A tyrosine on a β-strand marks this site on the target, a class I SAM-dependent methyltransferase from unclassified Candidatus Omnitrophota. All structures and outcomes here come from computer modelling, and none has been measured.

Target sequence (possibly one domain of the protein): MKRYVFVQGLCQDMRVLDVACGTGYGVHYLAGFAEQIIGIDQSWEAVSYAYEHYRRENTAFYVMNAGTLGFRDKSFDVVCSFETIEHLRNVEFYLGEVVRILKSNGVYLVSSPCVKETTLTPENPFHCQEWSVLDFETLLKRYFGSVRLFGQRRRQTTLHRLLQKADIFNLRKRIRLPQLTKSLSFAVGTPPFCEMGLNDLEIVENDFNRALWTIGICSAPKKN

Starting 63-residue minibinder: MKFFYRVKENDEGEFVFEPGWDENPTPEDWPAIVAELRRNGFANPKVEEIDGEIVVTSDPDRR

Predicted structure:
Amino acid sequence: MKRYVFVQGLCQDMRVLDVACGTGYGVHYLAGFAEQIIGIDQSWEAVSYAYEHYRRENTAFYVMNAGTLGFRDKSFDVVCSFETIEHLRNVEFYLGEVVRILKSNGVYLVSSPCVKETTLTPENPFHCQEWSVLDFETLLKRYFGSVRLFGQRRRQTTLHRLLQKADIFNLRKRIRLPQLTKSLSFAVGTPPFCEMGLNDLEIVENDFNRALWTIGICSAPKKN
Amino acid sequence: MKFFYRVKENDEGEFVFEPGWDENPTPEDWPAIVAELRRNGFANPKVEEIDGEIVVTSDPDRR
Repeated sequence: MKRYVFVQGLCQDMRVLDVACGTGYGVHYLAGFAEQIIGIDQSWEAVSYAYEHYRRENTAFYVMNAGTLGFRDKSFDVVCSFETIEHLRNVEFYLGEVVRILKSNGVYLVSSPCVKETTLTPENPFHCQEWSVLDFETLLKRYFGSVRLFGQRRRQTTLHRLLQKADIFNLRKRIRLPQLTKSLSFAVGTPPFCEMGLNDLEIVENDFNRALWTIGICSAPKKN
Repeated sequence: MKFFYRVKENDEGEFVFEPGWDENPTPEDWPAIVAELRRNGFANPKVEEIDGEIVVTSDPDRR
């Protein structure tokens, strides 16, 4: 959910595709901002749930494999794929298709696990690969002329608790929690993202310390 | 429209839209299905009855 709030301003009045939309909660959320949003997922059960519970007048859902995108060239202003690309066997074919279905001024919004070193044998058996920040950036730059990366991490709850215990010693003044969403809004030049952070998570541009996920905002798709 | 679809590519490169629920579309639904699929970015969507079965497809050429 945090990622959908983070990108809502980029979706304002846009034609949006959400790849691996799951049960459609994110599609339903973004439908409040988008001109039109389409959700796809390979799970019949997920799409059935999404259609029954999360459809709106400007939404559509399809059971579709990310490796078989049936859409015409230049159909979308925005393509989102959160926590999807690490599951794909042929990532380069997929990214080629994302570029194909994006309009010339379109934007690709992506997230993936953040790991220190790229691996083709990740501990999660459902992941085909996981990328370091550098390798992920290098991959995305083959398909997009502009790539901006963000680290998503848990707030330091343990440190926060220690600061509460140490509050009687005035230590709280030395440590500030990041104010993430407002800075992002300025960086992308769009309407402000939701500046309400979920208390447990933060998203910071070009800061991958303790990041669990890397988020990309990719623009200027490179024509084949 | 009140339908969702599983989308598959057949051996001829066409995209086949298999209805995602138990109820088949009626002939009254066909124009709305085509209009929706066209609006959603599928090339030349068609609804046909073949051997008593309703078949929904779009073209392989997606340019």

That tyrosine is the target's Y62. The binder's first strand pairs with the backbone of target V63 beside it, while binder loops reach a helix bearing W44 and Y51 and a loop spanning L69 to D73. All substitutions are in the binder, and each candidate is built from and compared with the current lead, initially the starting design.

## Candidate 1

R63F gives a large predicted loss. The binder's terminal arginine only grazes target R72 and D73, yet with phenylalanine there the binder cannot be placed with confidence. Losing a positive charge near D73 may matter, but such faint contacts do not explain the size of the drop.

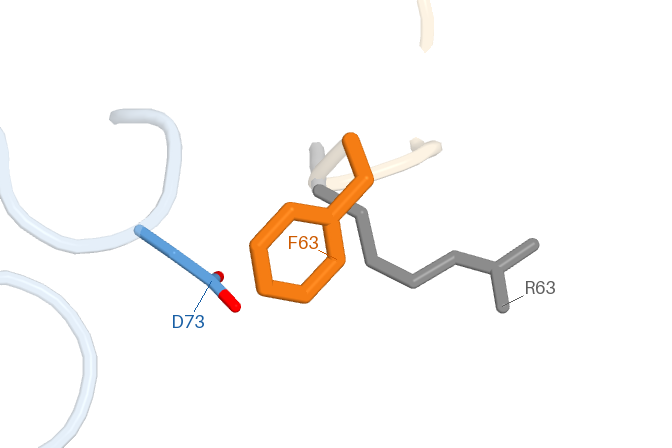
R63F beside target D73, with the old side chain in gray, the new one in orange and the target in blue. Throughout, dashed lines are the polar contacts of just the one model drawn; the text follows the consensus of the predictions, so the two can differ.

## Candidate 2

M1L/R6E underperforms badly in silico. Binder M1 hardly reaches target Y51, whereas R6, on the first strand, lies against target W44 and V63. Glutamate is shorter, opposite in charge and a poorer partner for an indole ring, so R6E is the likelier cause of the uncertain pose, though it is not tested alone.

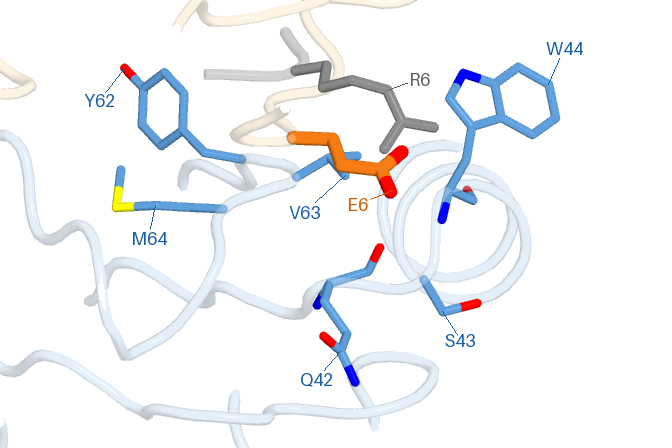
R6E near target W44 and V63, overlaid on the earlier design's pose.

## Candidate 3

F42H/A43G is predicted to diminish binding sharply. Binder loop residue F42 nestles among target Y62, M64, G70 and F71, and A43 touches target R72. Histidine brings polarity to a greasy patch and glycine loosens the loop; either could explain why no reliable pose emerges.

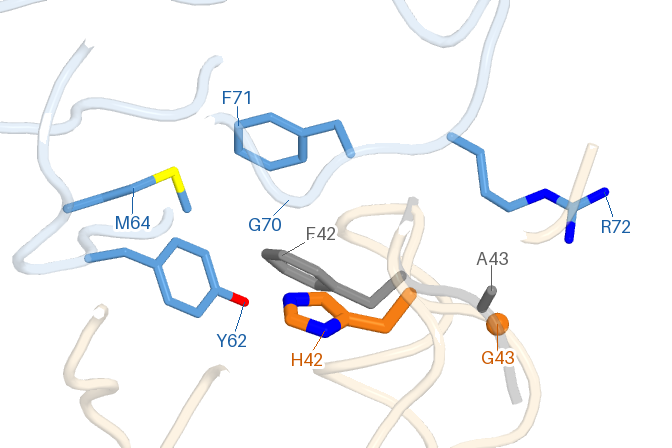
F42H/A43G near target Y62, M64, F71 and R72, overlaid on the earlier design's pose.

## Candidate 4

With R62F, predicted binding is greatly reduced. This binder loop arginine forms a salt bridge with target E97, hydrogen-bonds to the L69 and D73 backbones, and rests against G70, F71 and the like-charged R100. Phenylalanine offers neither charge nor side-chain hydrogen bonds, which probably explains the loss of a defined pose.

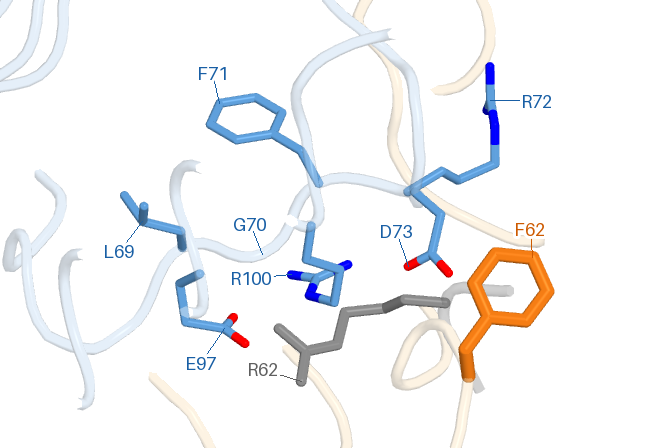
R62F among target L69, F71, D73, E97 and R100.

## Candidate 5

Y5D/L37I brings a steep predicted loss, with no dependable placement. Binder Y5 on the first strand and L37 on the helix both lean on target Y62, and Y5 also makes the backbone pairing with V63. Aspartate removes a ring and suits strands poorly, while isoleucine branches close to the helix backbone; both may contribute.

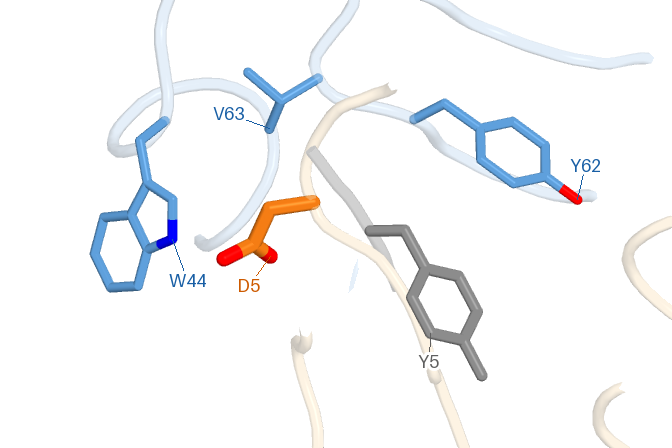
Y5D near target Y62 and V63, overlaid on the earlier design's pose.

## Candidate 6

F15W/F17Y heavily underperforms in silico. On the binder's second strand, F15 covers target T68 and G70, and F17 just brushes Y62. Both rings grow, which might crowd the interface or the binder's own core, but the pose is too uncertain to tell.

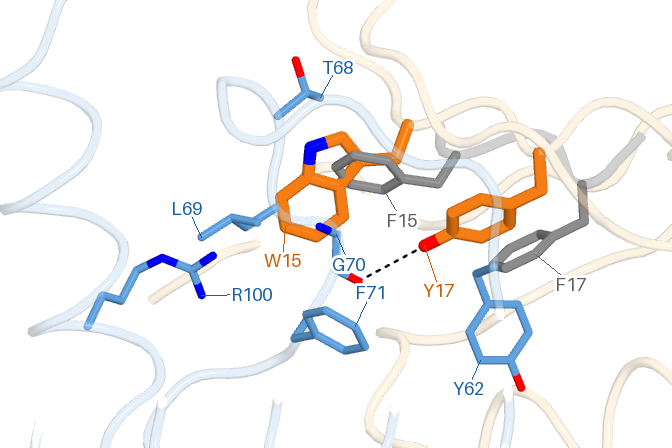
F15W/F17Y near target Y62, T68 and G70.

## Candidate 7

E9F/F42G is predicted to diminish binding severely. Binder E9, on the first strand, has only marginal contact with target T68. Glycine at 42 removes the whole side chain from the patch between target Y62 and F71, making it the more plausible reason the binder finds no convincing position.

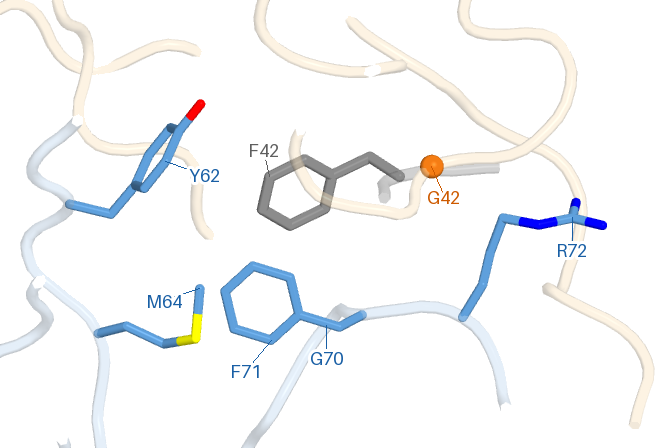
F42G near target Y62, M64 and F71, overlaid on the earlier design's pose.

## Candidate 8

Predicted binding falls a long way with R6E/F42L/R62K. Glutamate replaces the arginine against target W44, leucine lacks the flat ring that meets target Y62 and F71, and lysine keeps a charge for E97 but has less hydrogen-bonding capacity. The resulting pose is unreliable, and the effects cannot be separated.

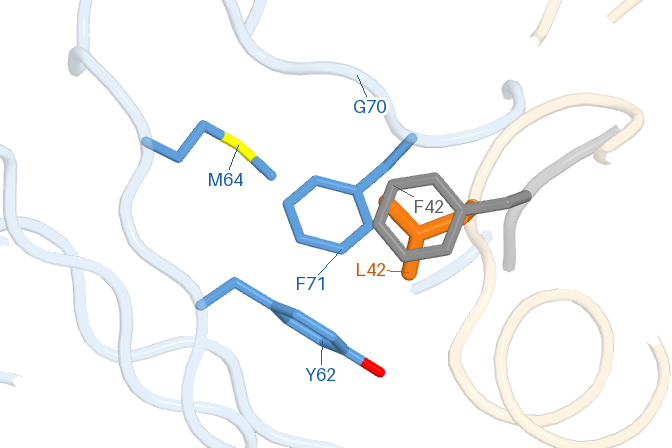
F42L beside target Y62, M64, G70 and F71.

## Candidate 9

M1L/N40F produces a large predicted loss and leaves the placement unresolved. Binder N40, on the helix, hydrogen-bonds to target Q36 and Y62 and touches I38. Phenylalanine is bulkier and cannot make those bonds, a likelier explanation than the change at the peripheral M1.

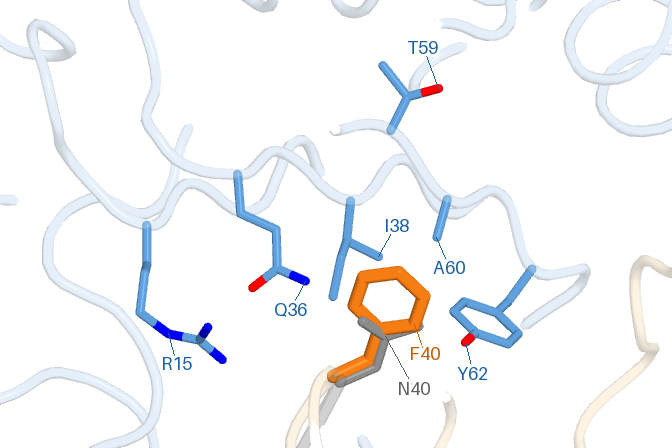
N40F near target Q36, I38 and Y62.

## Candidate 10

F4Y/F42Y underperforms by a wide margin in silico, yielding no trustworthy pose. Binder loop residue F4 sits among target W44, V47, S48, Y51 and V63, while F42 fills the patch by M64 and F71. Each gains only a hydroxyl, suggesting that at least one of these sites lacks room or a polar partner for it.

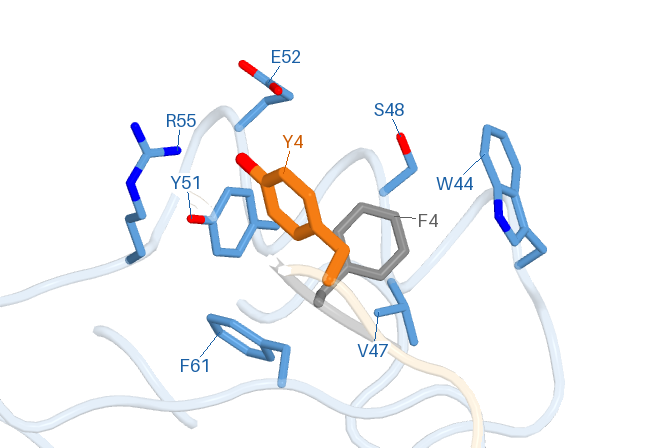
F4Y near target W44, V47, S48 and Y51, overlaid on the earlier design's pose.

## Candidate 11

F17Y/L37V/F42M is predicted to diminish binding greatly. All of these binder positions border target Y62, though F17 only faintly. Valine shortens the reach from the helix and methionine trades a rigid ring for a flexible chain, so poorer packing may underlie the ill-defined pose.

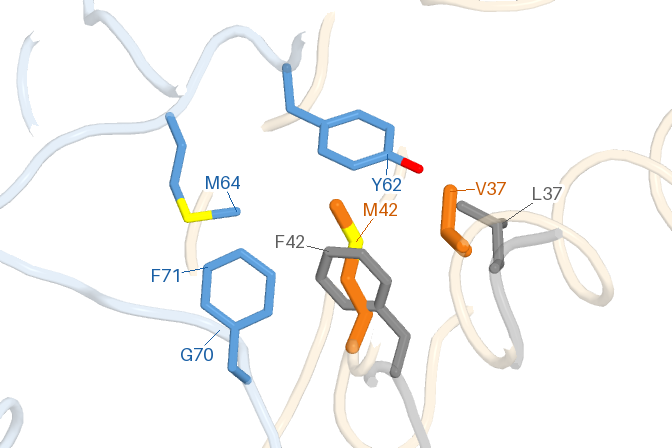
F42M and L37V near target Y62, M64 and F71.

## Candidate 12

D61V is a predicted gain and becomes the current lead. The binder's loop aspartate has no lasting target contact, whereas valine rests against target R100, presumably along its aliphatic stem. Binder F15 also picks up target L69. Binder R62 gives up its contacts with G70 and F71 and its backbone bond to D73, so these appear dispensable.

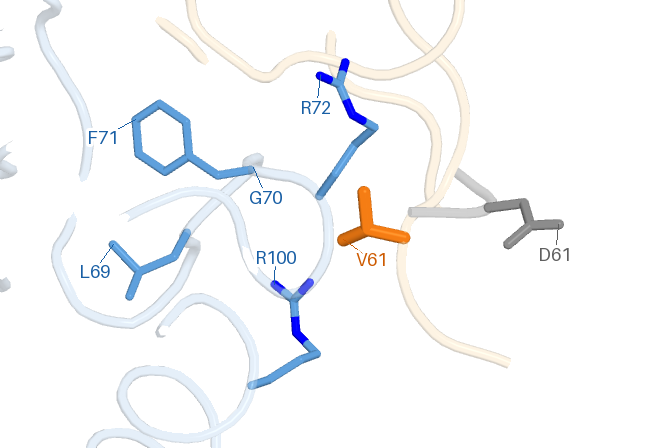
D61V near target G70, F71 and R100.

## Candidate 13

With F3M/V61I, predicted binding is essentially unchanged, and the current lead stays. Binder loop residue M3 makes a backbone hydrogen bond to target Y51, which F3 scarcely touches in the lead. I61 reaches target G70 as well as R100, but binder F15 loses L69. The extra reach brings no evident net benefit.

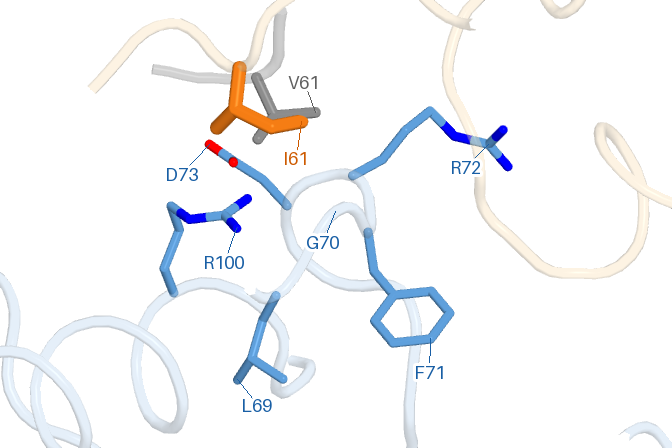
V61I near target L69, G70 and R100.

## Candidate 14

Y5F/N40D outperforms the current lead in silico and replaces it. Binder F5 keeps the contact with target Y62 and the backbone pairing with V63. D40 retains the hydrogen bonds to target Q36 and Y62 and the packing against I38 and Y62. Its negative charge might suit nearby target R15, but the unchanged contacts neither explain the gain nor single out a substitution.

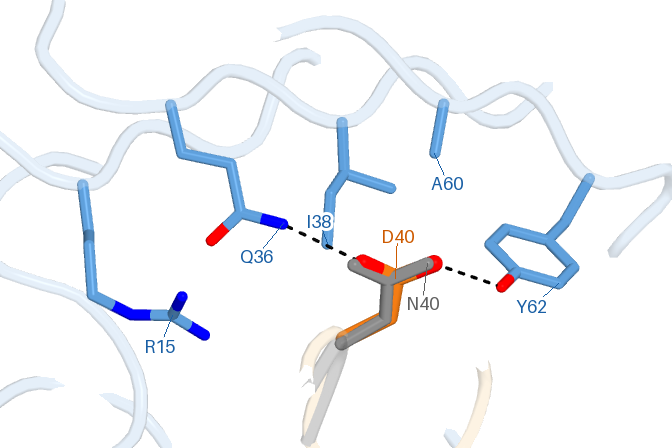
N40D near target R15, Q36, I38 and Y62.

## Candidate 15

A43I leaves predicted binding about level and is not carried forward. Isoleucine meets target R72 just as alanine does, and binder V61 adds a contact with G70. This loop position seems to tolerate bulk without profiting from it.

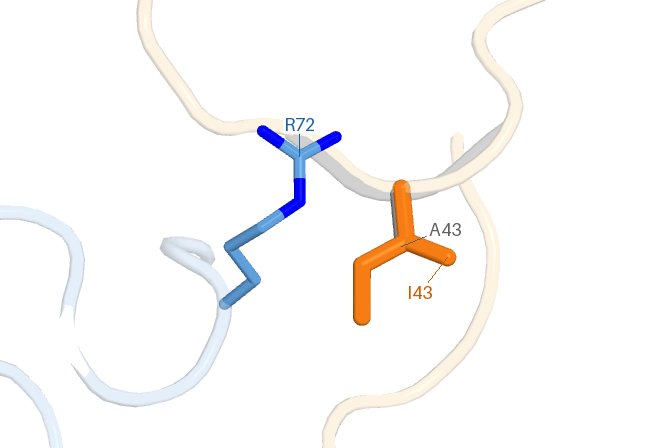
A43I beside target R72.

## Candidate 16

W21P/E23M/E36D is predicted to boost binding and becomes the current lead. Binder loop residues W21 and E23 have no persistent target contact in the previous lead, but P21 lies against target W44 and M23 against Y51. Helix residue 36 still only skims target Y62.

Elsewhere, binder M1 gains target A60, E18 gains W44 and V61 gains G70, while F3 loses its backbone bond to Y51. Nonpolar cover for the aromatic rings on the target helix is a plausible cause of the gain, though no substitution is isolated.

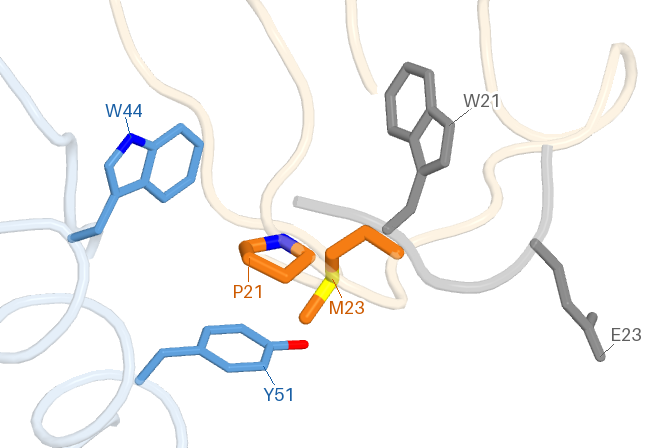
E23M and W21P beside target W44 and Y51, with the old binder overlaid on the new pose.

## What the predictions favor

Candidate 16 is the best design overall, carrying Y5F/W21P/E23M/E36D/N40D/D61V. Its modelled interface is confident, and its predicted binding is far better than that of the start.

Final sequence: MKFFFRVKENDEGEFVFEPGPDMNPTPEDWPAIVADLRRDGFANPKVEEIDGEIVVTSDPVRR

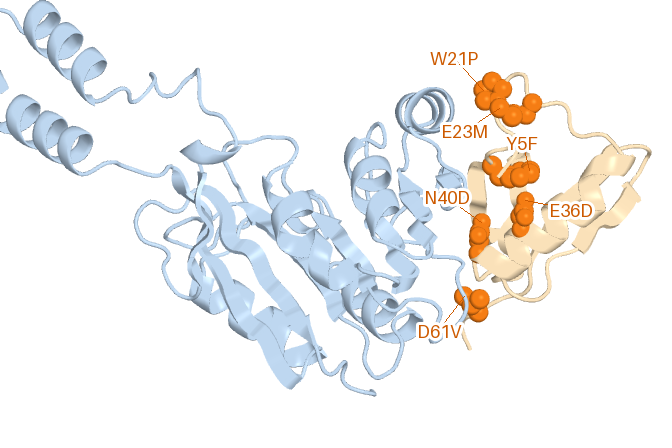
The final complex, with the target in pale blue, the binder in pale orange and side chains that differ from the start as orange spheres.

The predictions favor a binder that pairs with target V63 through the backbone of positions 5 and 7 and surrounds target Y62 with nonpolar side chains: F5, V7, L37 and F42. Phenylalanine looks safest at 42, since every replacement accompanies a large predicted loss, although always alongside other substitutions. At the target helix, binder F4, R6, P21 and M23 cover W44 and Y51, while F15 covers L69 and G70 in the target loop.

The polar anchors are a small hydrogen-bonding residue at binder position 40, facing target Q36 and Y62, and arginine at 62, facing target E97. Position 61 favors a branched hydrophobic residue over aspartate against target R100.

The clearest things to avoid are phenylalanine in place of binder R62 or R63, each heavily penalized on its own. With less certainty, the predictions also disfavor acidic residues at 5 or 6, a bulky ring at 40, and larger or more polar rings at 4, 15, 17 and 42.